# A nanobody against a helical face of a sigma-70 factor

A tyrosine stands out on this helical site, a large aromatic ring among small and aliphatic side chains, with charged residues around the rim. The target is a sigma-70 family RNA polymerase sigma factor from Actinomycetes, possibly just one domain of it, and the binder is a nanobody. All structures and binding outcomes here come from computation, and none has been measured.

Target: MTDALADDSDDPGEDARVCTPSDVAAQYRQHHEWLRKVANRFFDGKRPDLADEAIGLLFAHLLELVEEQKLTDLGEGWRGYLRRAVLNRCVDLVRTEKKTRERFPPGDPEAPRIIDHDPLGDYAAAEDLARRRQGKLNTAVENLSERQVKIVRHVLNGETNKQIGEELGITGQAVGDQLKTIIKKCHEEVTKDE

Starting nanobody: QVQLQESGGGLEQPGGSLRLSCATSGVILRIFQMGWYRQAPGKQRELVATFFGDDIAVYADFVEGRFTISRDNAKNTVYLQMNGLRPEDTAVYYCHAYIIPRGSRRPSAYWGQGTQVTVSS

This is the structural model for those sequences.
Amino acid sequence: MTDALADDSDDPGEDARVCTPSDVAAQYRQHHEWLRKVANRFFDGKRPDLADEAIGLLFAHLLELVEEQKLTDLGEGWRGYLRRAVLNRCVDLVRTEKKTRERFPPGDPEAPRIIDHDPLGDYAAAEDLARRRQGKLNTAVENLSERQVKIVRHVLNGETNKQIGEELGITGQAVGDQLKTIIKKCHEEVTKDE
Amino acid sequence: QVQLQESGGGLEQPGGSLRLSCATSGVILRIFQMGWYRQAPGKQRELVATFFGDDIAVYADFVEGRFTISRDNAKNTVYLQMNGLRPEDTAVYYCHAYIIPRGSRRPSAYWGQGTQVTVSS
């Protein structure tokens, strides 16, 4: 699990304010509906229970950091951080359910429900790649078409493929196919000359 | 072993009041969030109100000041005072918490079994 942004930098720390529980609640009020969209998209709308749990676990973790005085105000960085953190919680929940399912025989009524697609691969690969190769990623983004940039912006705002398709006049499946193309283009550009 | 038990649901008329209670059992090291969600037939479960930490309450917009969450720290009990009840408040109300129980280093989600609130027209 990726930790919250603990302040271990001397330069940003000079202006950084340590958060209180009220600051965490304000981030919840401001971002909760958007985070629900992000998490539900991860689960393809099929597991709103897990989406809500991911958000709850994220904010419980933030409150732990507040107790330890390790959470500083991220300013403009809150939205990006919260998106990444909630997706990491979604990944954790998928892995936890997989482990639990493996302990129960097939058809056991006590077995948890398992999601029937692997959302982990698409997001984990894209996120890991972006983190490691930020400069080359900027070059890859410059090579995306205007349509592809628009799709990326809608995804970052938490819209589903169906919603994006409705806005762009194409099917949700076509949006998904474009996202696979975008990720492949970014990966190829970032790994070029390696 | 941590368990949450709700009580106080029932049938009420529009404009009426109910008070829900949720008691915890088991040995608890920390409570990070504790409060109430609801689920009406055919709808997704939604937040009603929850505490963040000891004293910060967060309410859903639909509450519109009609409900008040409170707590008794000595009993690890949270309450939901529901006033001005409307037919659309009809739902199963669930106690929910993020807790570190004894023997764990990480918070986990806990849910009660739910208590039915019905507001007849």

Numbering runs sequentially along each chain, with no antibody scheme. Replacements are always in the binder, and each round is compared with the running best, initially the starting nanobody.

## The acidic rim and the loop tips

Round 1 tries R30K/F32K/V58M, which is predicted to bind worse. In the starting design, R30 forms a salt bridge with target E67, F32 lies against target A60, L63 and E64, and V58 meets the target's tyrosine, Y28. The variant cannot be placed reliably. Lysine may cover that largely nonpolar patch less well than phenylalanine, but the replacements are not tested separately.

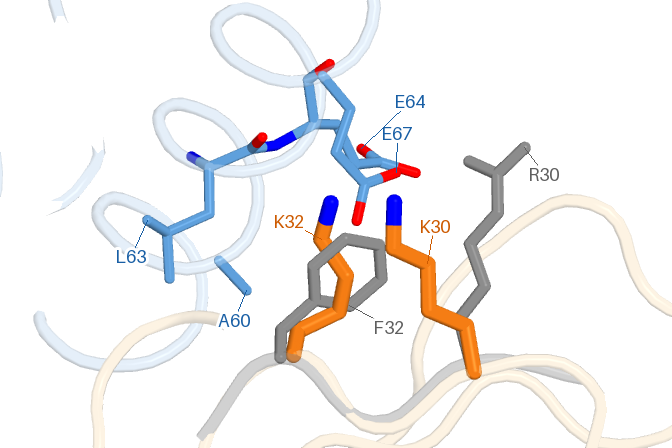
F32K and R30K laid onto the earlier pose by target A60, L63, E64 and E67, with old side chains gray, new ones orange and target residues blue. The close-ups each come from a single predicted structure, whose polar contacts are dashed; the discussion ignores those that don't recur across predictions.

With R105Y in round 2, predicted binding is about unchanged. The CDR3 arginine only grazes target E64, and the tyrosine finds no lasting partner. Binder R30 gains a salt bridge to target E64, but the starting design remains the running best.

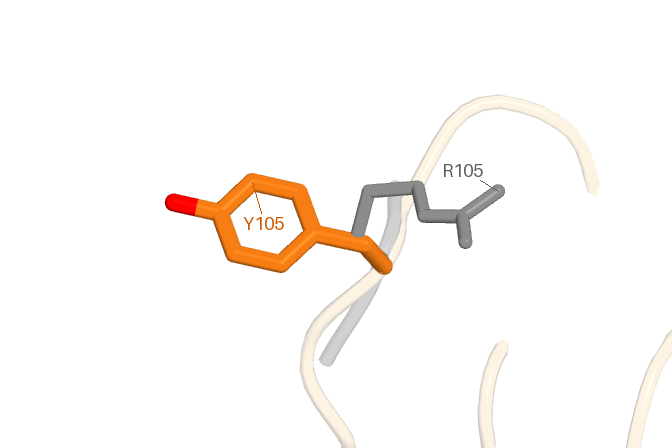
R105Y, with the old binder laid onto the new pose and no target residue close enough to draw.

Round 3, G53P/Y98G, is predicted to destabilize the complex greatly. Binder G53 just brushes target L63, while Y98 hydrogen-bonds to the backbone of target E53 and covers target G56, L57 and A60. No dependable pose emerges. Proline could strain CDR2, and glycine could loosen CDR3 while removing its side-chain contacts.

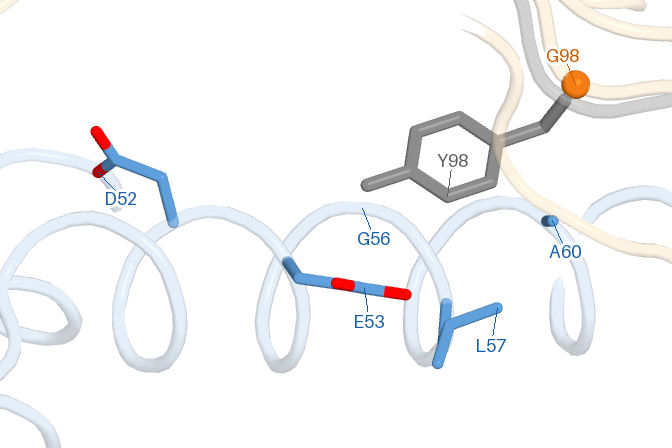
Y98G laid onto the earlier pose, with target D52, E53, G56, L57 and A60.

I56P/P107R follows in round 4 and is predicted to bind far worse. Binder I56 rests on target P21 and S22, and P107 on target A60. The variant's placement is uncertain, but a long, charged arginine seems a poor substitute for a compact ring against alanine, and the new proline may distort CDR2.

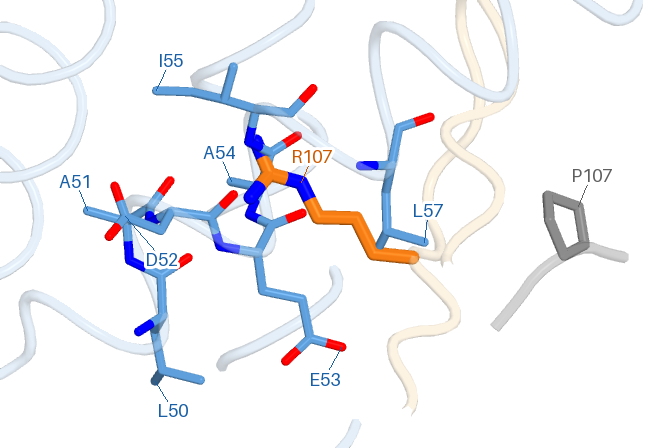
P107R laid onto the earlier pose, near target D52, E53, I55 and L57.

## The helix carrying target G56 and A60

Round 5 makes Y98T alone, and it is predicted to stabilize the complex. Threonine keeps only the contact with target G56, yet the framework becomes more involved. Binder Y37 gains a hydrogen bond to target Y28, L47 reaches target H32 and W111 meets target D52, while Q44 leaves target P48.

Glycine has no side chain, so the helix can be approached closely at target G56. A short, branched residue plausibly lets the nanobody settle there while still covering the spot. Y98T enters the running best.

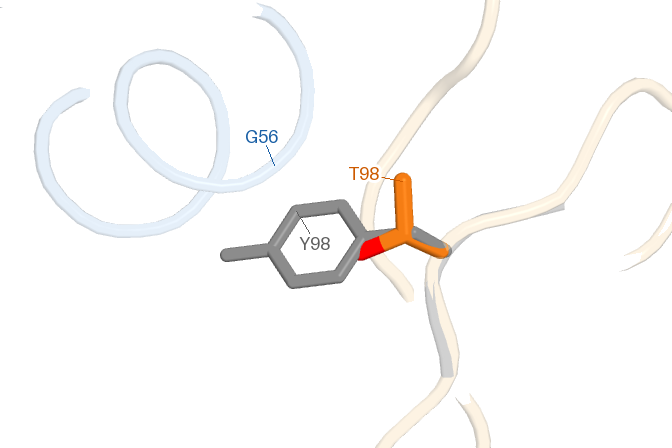
Y98T beside target G56, with the old binder laid onto the new pose.

In round 6, F32Y/Y59D/R106L is predicted to bind much worse. Binder F32 sits on its patch around target L63, whereas Y59 and R106 only skim target R29 and T96, respectively. With no trustworthy pose for the variant, the contacts cannot assign the loss.

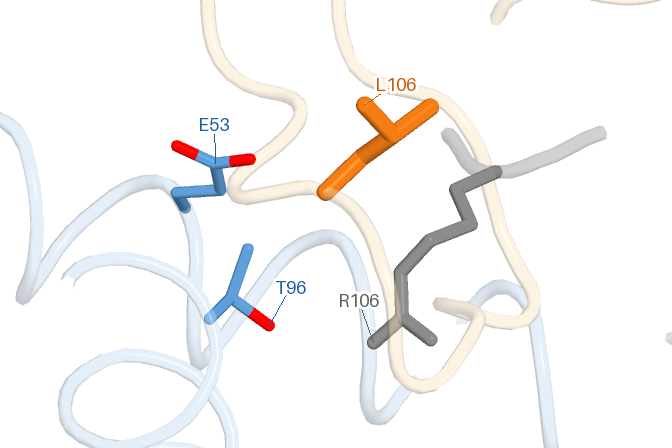
R106L laid onto the earlier pose, with target E53 and T96.

Round 7 pairs F32Y with A109S, and the design is predicted to bind better. Binder Y32 keeps the ring contacts with target A60, L63 and E64 and adds a hydrogen bond to that glutamate. S109 lies against target E53, as the alanine did.

Tyrosine suits a nonpolar patch with an acidic edge, although either replacement could contribute. The result also suggests that round 6 suffered from Y59D or R106L. Both new replacements are carried forward.

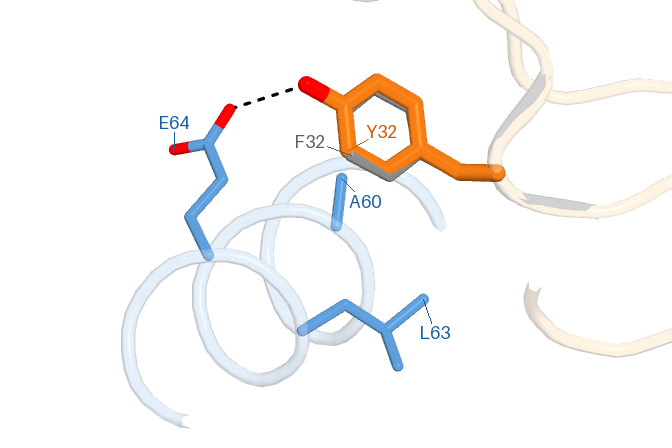
F32Y with target A60, L63 and E64, the old binder laid onto the new pose.

## Around target Y28

For Q33P/Y110D in round 8, the complex is predicted to be strongly destabilized. In the running best, Q33 lies against target Y28 and hydrogen-bonds to it, while Y110 has no persistent partner. The variant has no convincing pose. Proline cannot supply that side-chain bond, and aspartate adds negative charge near an acidic helix, so either could be responsible.

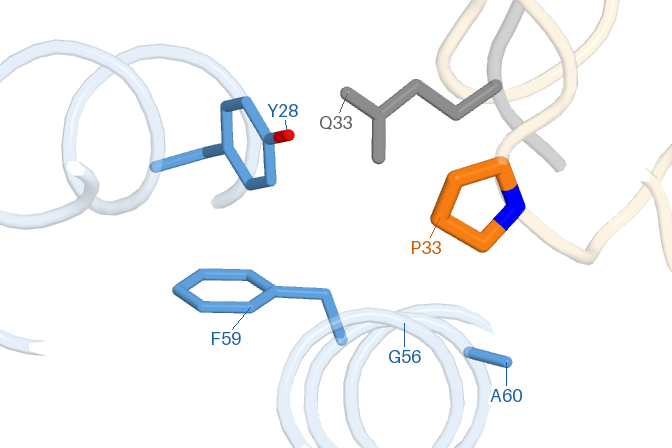
Q33P with target Y28, G56, F59 and A60.

Round 9 introduces V58H/S108T/S109D and is predicted to bind far worse. By now binder V58 nestles against target A25 and R29, with S109 against target E53 and S108 just reaching it. No reliable pose is found. Histidine may crowd the valine's spot, and aspartate may repel the target glutamate.

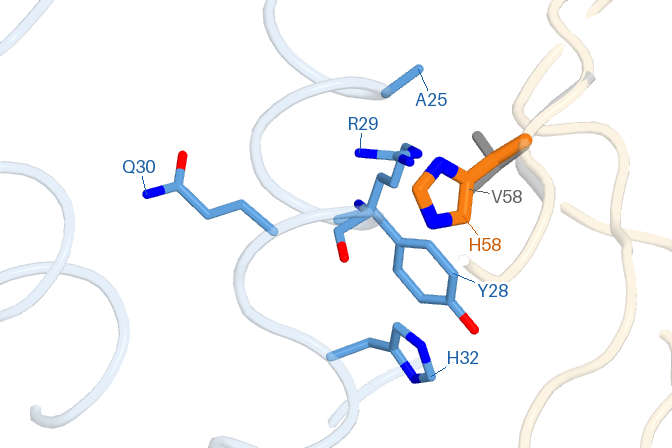
V58H laid onto the earlier pose, with target A25, Y28, R29 and H32.

F52I/I56T/Y59R, in round 10, is predicted to stabilize the complex. Binder I52 keeps target A25 and Y28 and trades target F59 for L63. T56 retains target A25 but releases P21 and S22. Binder position 59 loses its backbone hydrogen bond to target R29 and now only brushes it.

An unfavorable approach between binder E46 and target E33 also disappears. Relief of that repulsion, or a better fit of the smaller CDR2 side chains, could explain the gain. All three replacements join the running best, with none individually credited.

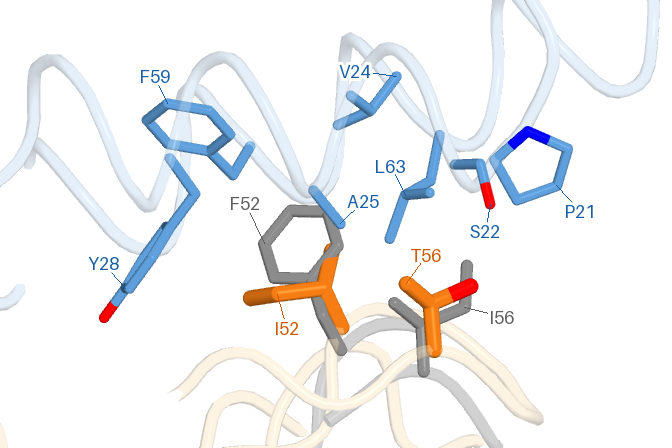
F52I and I56T with target P21, S22, A25, Y28, F59 and L63.

Round 11 tests Q33N/S104A, which is predicted to bind much worse. Binder Q33 now touches target Y28 only lightly, and position 104 has no stable contact before or after. The nanobody adopts a different pose, with N33 hydrogen-bonded to target R153 and N157. Those bonds lie away from the original site and accompany a poorer prediction.

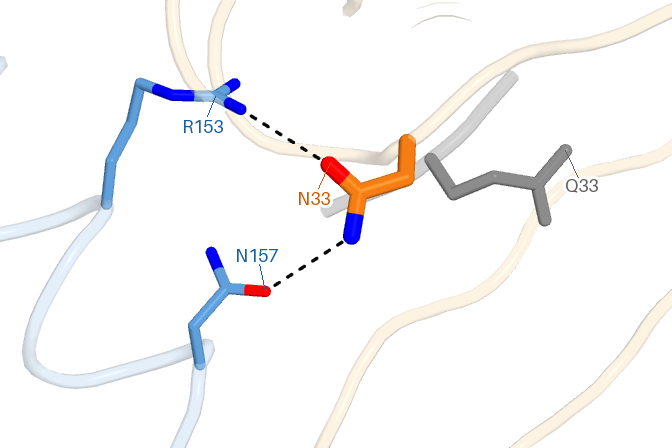
Q33N with target R153 and N157, the old binder laid onto the new pose.

Q33N/A57P/S108D is round 12, and it is predicted to destabilize the complex severely. Binder Q33 and S108 make only glancing contacts with target Y28 and E53, respectively, and A57 makes no lasting one. The variant cannot be positioned with confidence, and such faint contacts do not explain the loss.

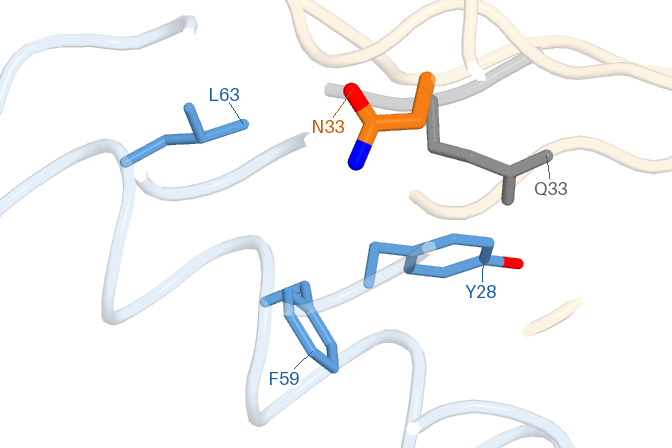
Q33N laid onto the earlier pose, with target Y28, F59 and L63.

## CDR2 and the lightly touching positions

Round 13 combines A57P/R102A and is predicted to bind worse. Neither original residue holds on to the target. The new proline grazes target R29 and A102 stays free, so any cause is probably indirect, perhaps a change in loop shape.

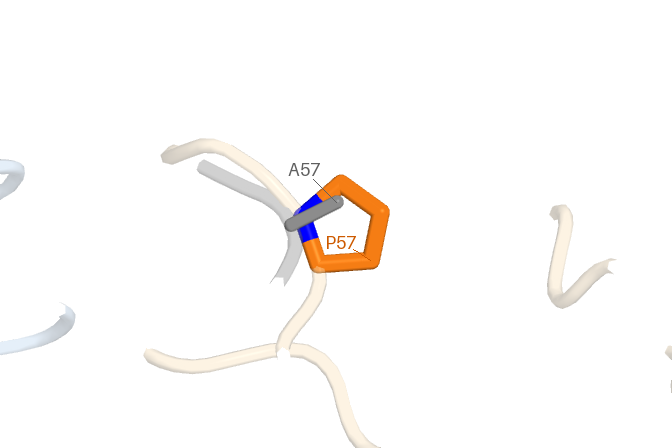
A57P, with no target residue near enough to draw.

In round 14, T56I/R59Y/T98N is predicted to bind far worse. Binder I56 regains target P21 alongside A25, Y59 loses the faint touch on target R29, and N98 still meets target G56. These small shifts do not account for the drop. Two replacements undo part of round 10 and the third removes the threonine from round 5, so the blame cannot be divided.

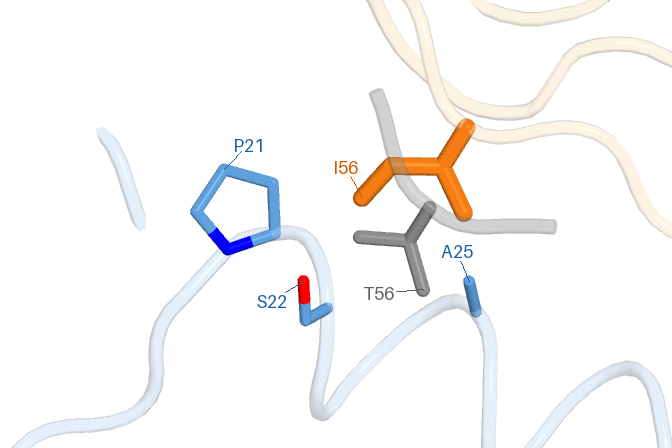
T56I with target P21, S22 and A25.

Round 15 takes Q33N by itself, and it is predicted to destabilize the complex greatly. The glutamine's light contact with target Y28 gives way to no credible pose at all. Asparagine has the same amide on a chain one carbon shorter, so reach or local loop structure may matter here. This replacement could by itself account for rounds 11 and 12.

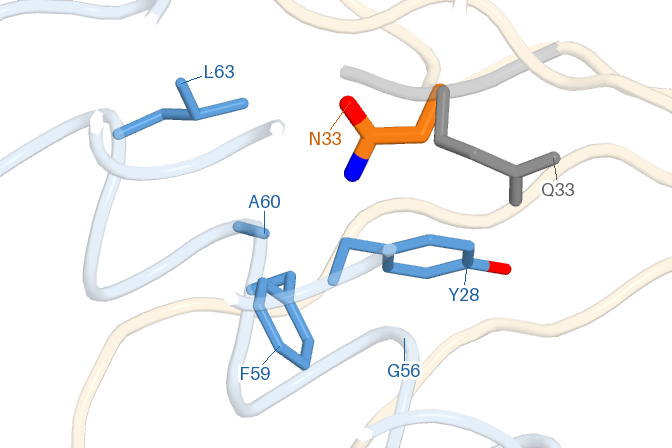
Q33N laid onto the earlier pose, with target Y28, G56, F59, A60 and L63.

Much worse binding is predicted for Q33N/S108D in round 16, again without a dependable pose. Aspartate might repel target E53, which the serine brushes, but Q33N alone already causes a large loss and masks any such effect.

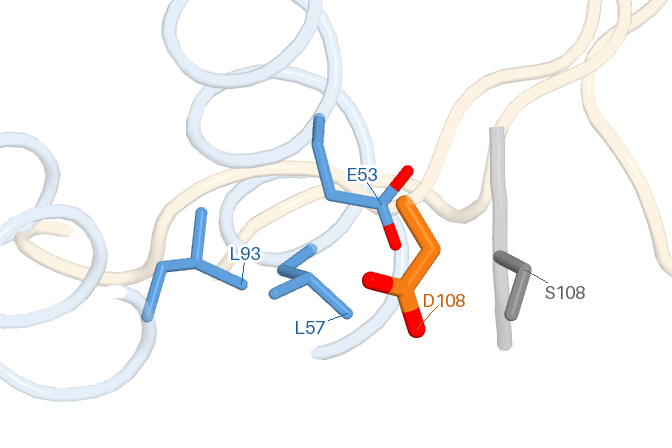
S108D laid onto the earlier pose, with target E53, L57 and L93.

Round 17 tries A57P alone, which is predicted to bind far worse. The alanine has no regular target contact, and the proline variant cannot be placed reliably. Proline removes a backbone NH and restricts the chain, possibly disturbing neighboring binder T56 and V58. That would also fit rounds 12 and 13, though the milder loss alongside R102A is unexplained.

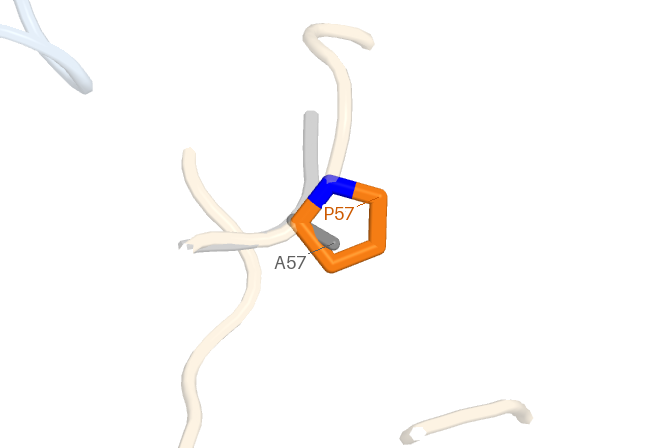
A57P laid onto the earlier pose, with no target residue within drawing range.

## The whole interface

The overall best is the round 10 design, carrying F32Y/F52I/I56T/Y59R/Y98T/A109S. It is predicted to bind far better than the starting nanobody, and its modelled interface is moderately confident.

Final nanobody: QVQLQESGGGLEQPGGSLRLSCATSGVILRIYQMGWYRQAPGKQRELVATFIGDDTAVRADFVEGRFTISRDNAKNTVYLQMNGLRPEDTAVYYCHATIIPRGSRRPSSYWGQGTQVTVSS

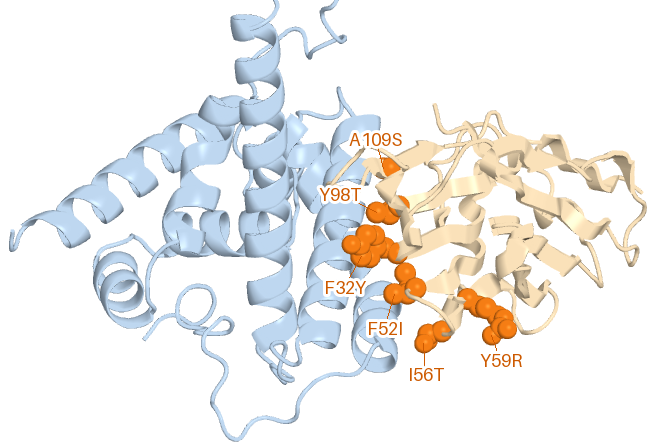
The final complex, target pale blue and binder pale orange, with side chains that differ from the start as orange spheres.

The predictions favor surrounding target Y28 with compact, largely nonpolar side chains from binder L47, T50, I52 and V58, plus a hydrogen bond from Y37. Along the neighboring helix they favor a short threonine at binder 98 over target G56, P107 against target L57 and A60, and an aromatic ring at binder 32. Tyrosine there can also bond to target E64.

At the rim, the favored design pairs binder R30 with target E67 and binder D61 with target R29. The backbone of binder R45 bonds to target R36, while binder S109 and W111 meet target E53 and D52.

The clearest things to avoid are asparagine in place of binder Q33 and proline at binder 57, each costly alone in the predictions despite little direct contact. Charged replacements at binder 32 or 107 and aspartates at 108 to 110 also look unfavorable, though that evidence comes only from combined replacements.